Designing an antibody Fv against a fungal N-terminal domain protein

The target is a fungal N-terminal domain-containing protein from Leotiomycetes, possibly just one domain of it. The modelled site spans helical surface and adjoining loops.

Target sequence: MAELGVAGSAVGIISLGIQACQGLMQYYGSWKDAPRDVAQMCKSVRNLEETLKVLKVTIKDKGVATQAETGVQNSIDACSVSIDELQGELIRVREVKGDSIWSKVHGQGRRLLYPFRESTLLKLKGIVAEIRENLSLAVDVLHL

Starting Fv: VH: QVQLQESGAEVMKPGASVKISCKATGYSFTEHPMEWVKQRPGHGLEWIGEIWPKYGSTYYNEKFKGKATFTADTSSNTAYMQLSSLTSEDSAVYYCARDVGEHHYWGQGTTLTVSS VL: DIELTQSPATLSVTPGDSVSLSCRASQSVFIFLHWYQQKSHESPRLLIKYVRLLDSGIPSRFSGSGSGTDFTLSINSVETEDFGMYFCQQNGGAPSTFGGGTKLEIK

In silico complex, binder last:
Amino acid sequence: MAELGVAGSAVGIISLGIQACQGLMQYYGSWKDAPRDVAQMCKSVRNLEETLKVLKVTIKDKGVATQAETGVQNSIDACSVSIDELQGELIRVREVKGDSIWSKVHGQGRRLLYPFRESTLLKLKGIVAEIRENLSLAVDVLHL
Amino acid sequence: QVQLQESGAEVMKPGASVKISCKATGYSFTEHPMEWVKQRPGHGLEWIGEIWPKYGSTYYNEKFKGKATFTADTSSNTAYMQLSSLTSEDSAVYYCARDVGEHHYWGQGTTLTVSS
Amino acid sequence: DIELTQSPATLSVTPGDSVSLSCRASQSVFIFLHWYQQKSHESPRLLIKYVRLLDSGIPSRFSGSGSGTDFTLSINSVETEDFGMYFCQQNGGAPSTFGGGTKLEIK
Repeated sequence: MAELGVAGSAVGIISLGIQACQGLMQYYGSWKDAPRDVAQMCKSVRNLEETLKVLKVTIKDKGVATQAETGVQNSIDACSVSIDELQGELIRVREVKGDSIWSKVHGQGRRLLYPFRESTLLKLKGIVAEIRENLSLAVDVLHL
Repeated sequence: QVQLQESGAEVMKPGASVKISCKATGYSFTEHPMEWVKQRPGHGLEWIGEIWPKYGSTYYNEKFKGKATFTADTSSNTAYMQLSSLTSEDSAVYYCARDVGEHHYWGQGTTLTVSS
Repeated sequence: DIELTQSPATLSVTPGDSVSLSCRASQSVFIFLHWYQQKSHESPRLLIKYVRLLDSGIPSRFSGSGSGTDFTLSINSVETEDFGMYFCQQNGGAPSTFGGGTKLEIK
């Protein structure tokens, strides 16, 4: 019931997405000398965070628009699995702490760590892109 | 009310370094990235990069890596950009700007002149 | 880098005319397209954020439209204070980039 109130509402789902984005930005931002592919992934995450924040404010402002609200809700509901997946990746990358001996190694040695593998960065970008795709309807319906 | 106050105009010789400051008031300095932009006549606006003061994280346009270095002092809510090994190509107006979001603001600009 | 191409380079109009300024991106920037006005000896001023959202305090005669790669800034009934330079900016890809600008001048 409490989970349904958060996960089942558009604002709740958006808020979870924002939290996941903020966690990823905090994690990767704590590492010195971010490689280009990390920086590009972080840009995608921050853009997603900004999109979610704009949607959250817009949904609260429009509140009771009947048909527009249904389309927005459906679009955001479609994001919930991917947002959960993003949260899961945040937890997994956090298992590698930035204060380890590896934090002093330049990019190549860092690539052995899960958060800095090419496959991990591509996975994060893919999840972000999937969420963005599902948000397209909400963006269009709200006609910002 | 948000305000970004940049340091005053600078005249420098080639090869020198300069540090431009941008003091932020009216918002939570650590919660928003600060961007730096270069403007020269005939070259338009160029994004130099950004700093997130909370983490000290920096992201540079590849064109400006080695030229620009960003720092931030969270105790004084001031962001800094240092430009090294100055040449005439560095003569420009430099702006700090808060990242686009709920509110977006630009500093007044700092004119840098590099002359022999 | 994502290139932004603005057209026309210069637009000469009489106050009261309605105008449209174009910004084309070399690849999709989603909603991360912003419009700025810059008058002589001033810093840029944000007009439109996220393609179509007016920034606080911007007159309603300004509007934005478009999606993906093709974007338009429209000014309904240009006023004398609207003359100056207009730039688009994308923040969808790294690095962020700006268009070359459109100069709006009095005919």

HC and LC mark the binder's heavy and light chains, each numbered sequentially. Every structure and outcome here is computed, not measured. Each mutant is built from and compared with the template, the best design so far.

The first mutant carries LC Y50F and R52F. The starting design has no reliable pose, so the old contacts are unknown. Against the target, the pair makes for a worse predicted binder and is dropped. The pose remains uncertain and offers no explanation.

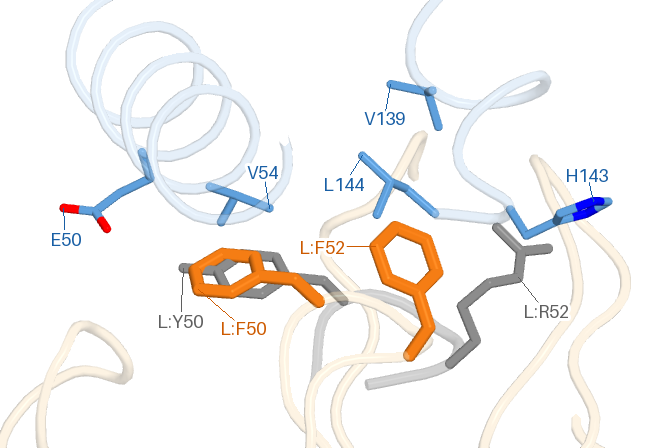
LC Y50F and R52F near target Val54, His143 and Leu144, with old side chains gray, new ones orange and target residues blue. These views use one predicted model apiece and draw its polar contacts as dashes; some don't hold up in repeat predictions, and the text doesn't count them.

Next come HC Y55H and S57F, again with no known old contacts. They yield a binder predicted to grip far more firmly, and it becomes the template. A confident pose emerges: HC His55 rests against target Gln26, Gly29 and Ser30, while HC Phe57 contacts target Gly29, Trp31, Ala34 and Cys42, forming a backbone hydrogen bond with that glycine. A phenyl ring plausibly covers this largely nonpolar patch better than serine, though either substitution could be responsible.

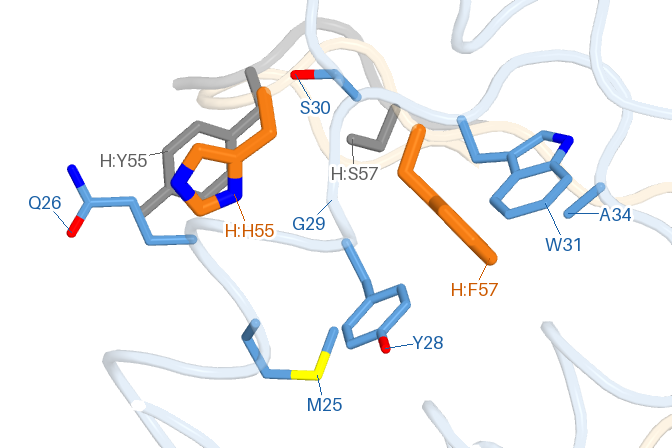
HC Y55H and S57F near target Gln26, Gly29, Trp31 and Ala34.

LC F30L, F32V and R52A replace residues lying against target Arg132, Asn47 and the His143–Leu144 terminus, respectively. According to the structural model, they greatly decrease binding, so the template stays. The confident pose disappears, perhaps because smaller side chains no longer brace the LC against the target.

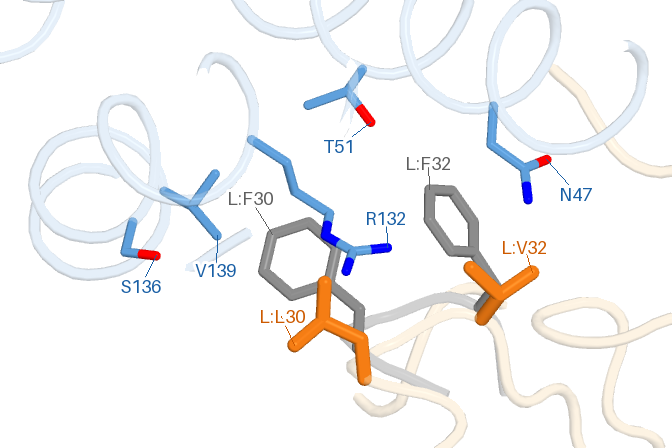
LC F30L and F32V, overlaid on the template's pose, near target Asn47 and Arg132.

HC Y59F removes the hydroxyl from a ring touching target Ala39. The change helps predicted binding and is kept. HC Phe59 now also reaches target Lys43, and the pose shifts: HC Glu50 switches its salt bridge from target Arg46 to Lys43, and the backbone bond to target Gly29 is lost. A wholly nonpolar ring probably better suits alanine's methyl group and lysine's hydrocarbon stem.

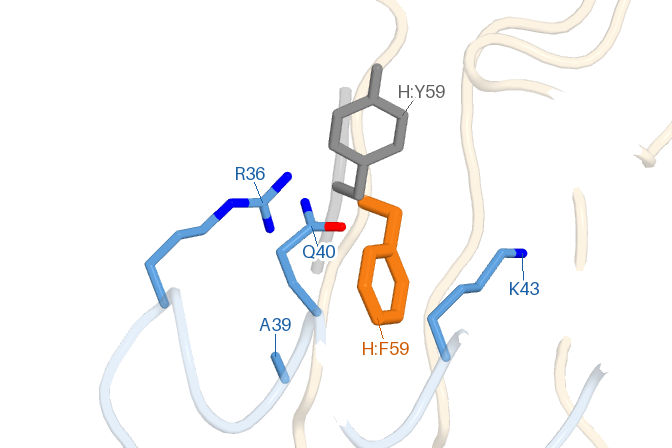
HC Y59F near target Ala39 and Lys43, with the old binder overlaid on the new pose.

HC P33Y and F57M replace a proline touching target Arg46 and the ring covering target Ala34, Ala39 and Cys42. They make for a far worse predicted binder and are discarded. HC Tyr33 keeps the arginine contact, but HC Met57 reaches only the cysteine, and HC Trp52 loses target Cys42, Lys43 and Arg46. The lost packing seems to outweigh new polar contacts elsewhere.

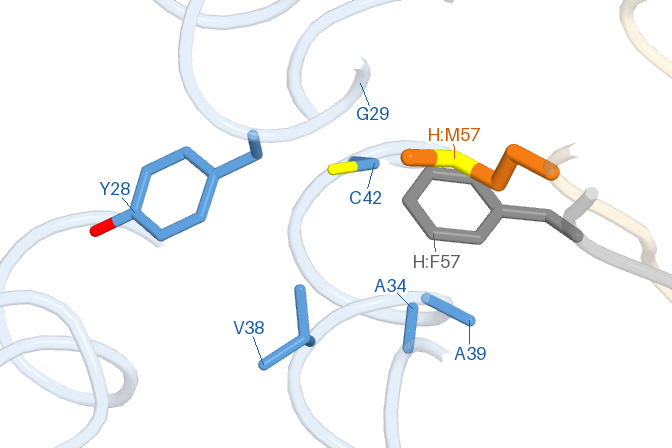
HC F57M near target Ala34, Ala39 and Cys42.

HC F59K alters the ring on target Ala39 and Lys43, while LC N91I alters a residue grazing target Lys43 and Asn47. This mutant is expected to grip far less firmly than the template, which stands. No reliable pose remains. Repulsion between the new lysine and target Lys43 is one possible cause.

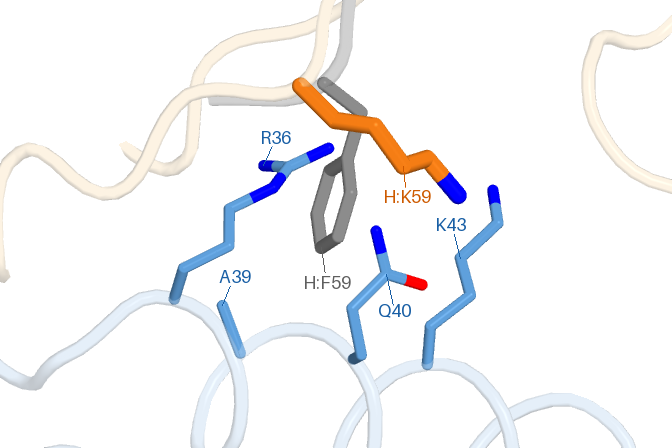
HC F59K, overlaid on the template's pose, near target Arg36, Ala39 and Lys43.

HC F59I replaces the same ring, alongside HC T58E at a position without steady target contact. In the model, the pair leaves binding about the same and is not adopted. HC Ile59 still meets target Ala39 and Lys43, and HC Glu58 only brushes the alanine. This suggests that nonpolar character matters more than aromaticity at HC position 59.

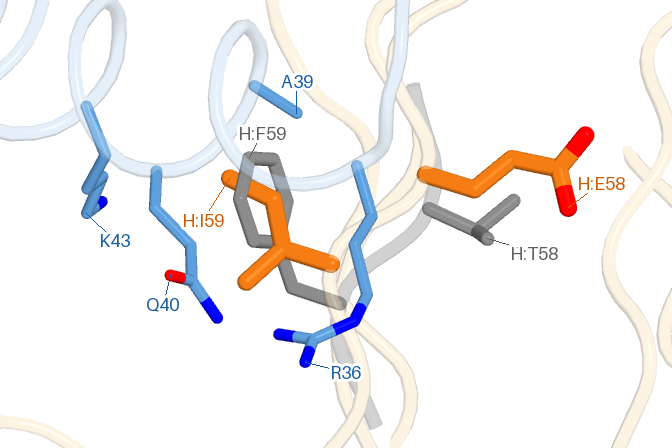
HC T58E and F59I near target Ala39, Gln40 and Lys43.

HC F57W enlarges the ring on target Ala34, Ala39 and Cys42, and LC Y50D replaces a tyrosine on target Val54. The change badly hurts predicted binding and is dropped. HC Trp57 keeps the old contacts, adding target Val38 and a hydrogen bond to the target Ala34 backbone. However, LC Asp50 sits close to target Glu50, and their repulsion may outweigh those gains.

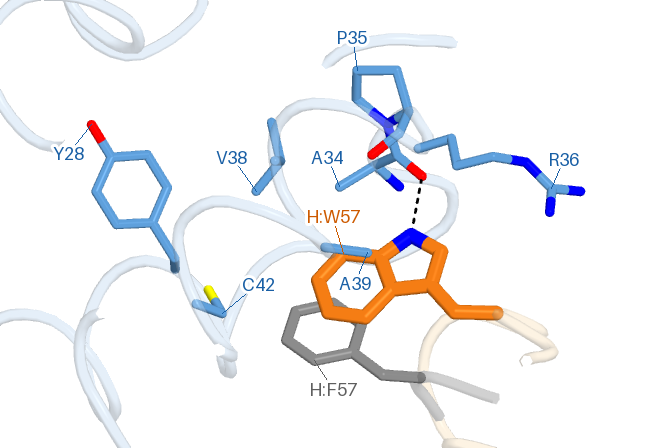
HC F57W near target Ala34, Val38, Ala39 and Cys42.

HC F57L changes that ring again, joined by HC T58E, where threonine has no steady partner, and LC L53T, where leucine grazes target Val54. Together they make for a worse computed binder, and the template stays. HC Leu57 touches target Gly29 and Cys42 but neither alanine, and the other new residues make no steady contact. Reduced nonpolar coverage is a plausible cause.

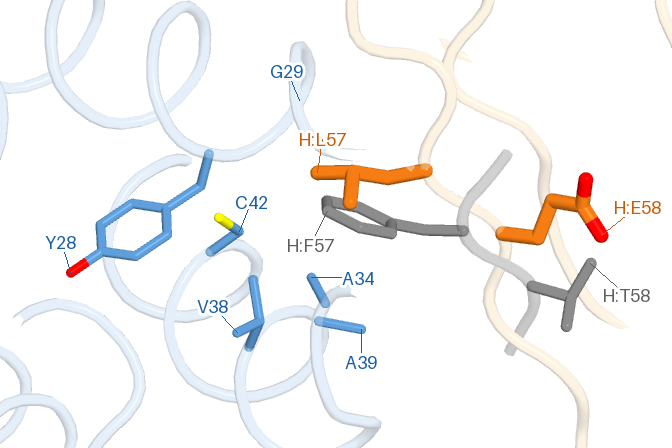
HC F57L and T58E near target Gly29, Ala34, Ala39 and Cys42.

HC P33M replaces the proline on target Arg46, while LC G92D and P95V change residues without steady contacts. They yield a binder predicted to grip more firmly, which becomes the template. HC Met33 keeps the arginine contact, and LC Val95 grazes target Arg36. LC Asp92 forms a salt bridge with target Arg132 and a backbone hydrogen bond to target Gln40. The pose shifts, returning HC Glu50 to target Arg46 and restoring the bond to target Gly29. The new charge pair may contribute, but its effect is not isolated.

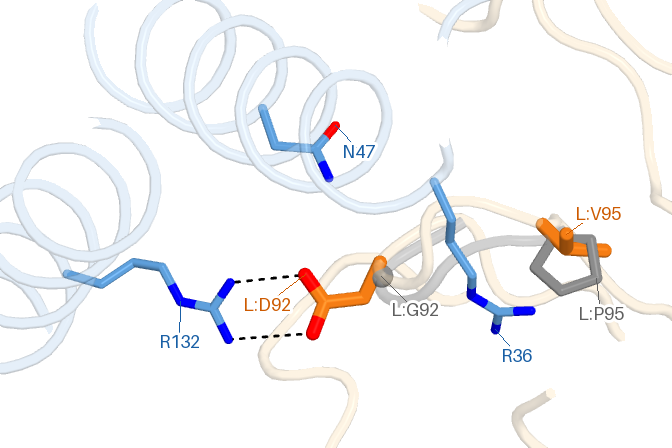
LC G92D and P95V near target Arg36, Asn47 and Arg132, with the old binder overlaid on the new pose.

HC F59W enlarges a ring now lying on target Arg36 and Ala39. According to the model, it decreases binding, so phenylalanine stays. HC Trp59 contacts target Ala39 and Lys43 and hydrogen bonds to the alanine's backbone, but HC Phe57 and Thr58 lose backbone bonds to target Gly29 and Trp31, respectively. The bulkier ring probably displaces its neighbours.

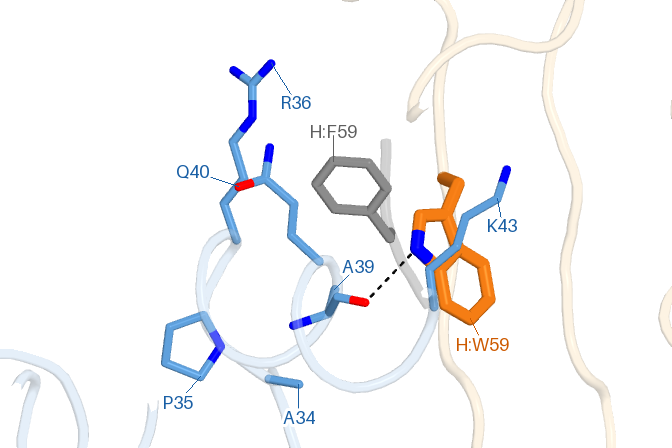
HC F59W near target Arg36, Ala39 and Lys43.

The next mutant combines HC T58S with LC F32W and S96L. The threonine bonds to the backbone of target Trp31, Asp33 and Ala34, the phenylalanine touches target Asn47, and the serine brushes target Lys43. The change hurts predicted binding and is set aside. HC Ser58 preserves those bonds, LC Trp32 adds target Arg132, and LC Leu96 remains peripheral. LC Ala94 loses its backbone bond to target Lys43, but the contacts otherwise explain little.

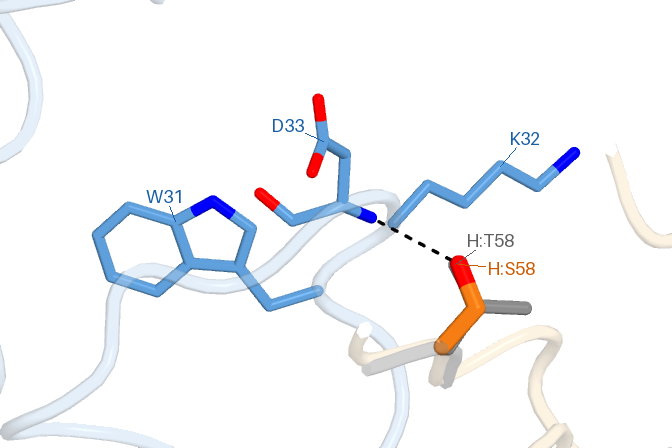
HC T58S near target Trp31, Lys32 and Asp33.

HC H55F comes with LC Y50W and D92Q. The histidine touches target Gly29, the tyrosine skims target Glu50 and Leu144, and the aspartate pairs with target Arg132. These substitutions make for a worse predicted binder and are not kept. HC Phe55 adds target Met25, LC Trp50 meets target Val54, and LC Gln92 hydrogen bonds to the arginine. Losing the charge pair may matter, as may a pose shift that breaks the backbone bond to target Gly29.

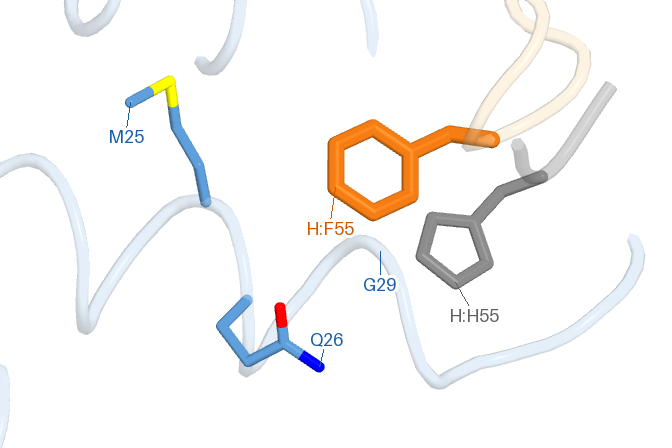
HC H55F near target Met25, Gln26 and Gly29, with the old binder overlaid on the new pose.

HC F57S removes the ring on target Gly29, Trp31, Ala34 and Ala39, and LC F30S removes the one on target Arg132. The mutant is predicted to grip far less firmly, leaving the template in place. HC Ser57 hydrogen bonds to the backbone of target Gly29 and Trp31, while LC Ser30 scarcely reaches the arginine. Small polar groups apparently cannot replace the lost packing.

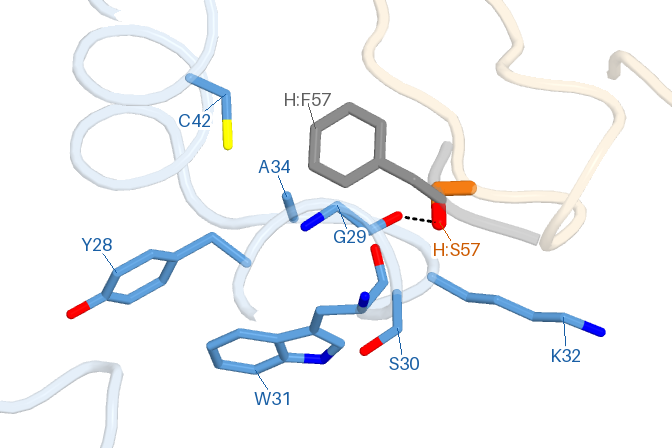
HC F57S near target Gly29, Trp31 and Ala34.

The best design carries HC P33M, Y55H, S57F and Y59F with LC G92D and P95V. It has a confident modelled interface and is predicted to bind far better than the start.

Final Fv: VH: QVQLQESGAEVMKPGASVKISCKATGYSFTEHMMEWVKQRPGHGLEWIGEIWPKHGFTFYNEKFKGKATFTADTSSNTAYMQLSSLTSEDSAVYYCARDVGEHHYWGQGTTLTVSS VL: DIELTQSPATLSVTPGDSVSLSCRASQSVFIFLHWYQQKSHESPRLLIKYVRLLDSGIPSRFSGSGSGTDFTLSINSVETEDFGMYFCQQNDGAVSTFGGGTKLEIK

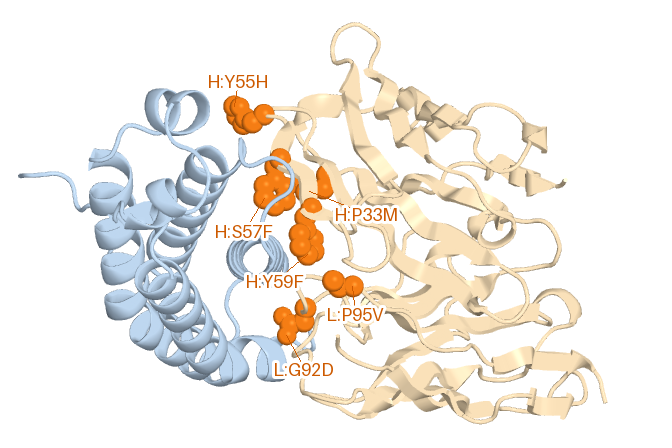
The final complex, with the target pale blue, the binder pale orange and substituted side chains as orange spheres.

The predictions favor an interface built on the HC's second binding loop: phenylalanine at HC position 57 over target Gly29, Trp31, Ala34 and Ala39, histidine at 55, backbone pairing at 58, and a medium-sized nonpolar side chain at 59. Around it, they favor acidic partners for target arginines, with HC Glu50 facing Arg46 and LC Asp92 facing Arg132. They also favor keeping the rings at LC positions 30 and 32, and LC Arg52 against the target's terminus. Only HC position 59 is tested alone, so the other preferences are more tentative. The models argue against shrinking the contact rings at HC 57 or LC 30 and 32, placing tryptophan or a positive charge at HC 59, and setting an acid beside target Glu50.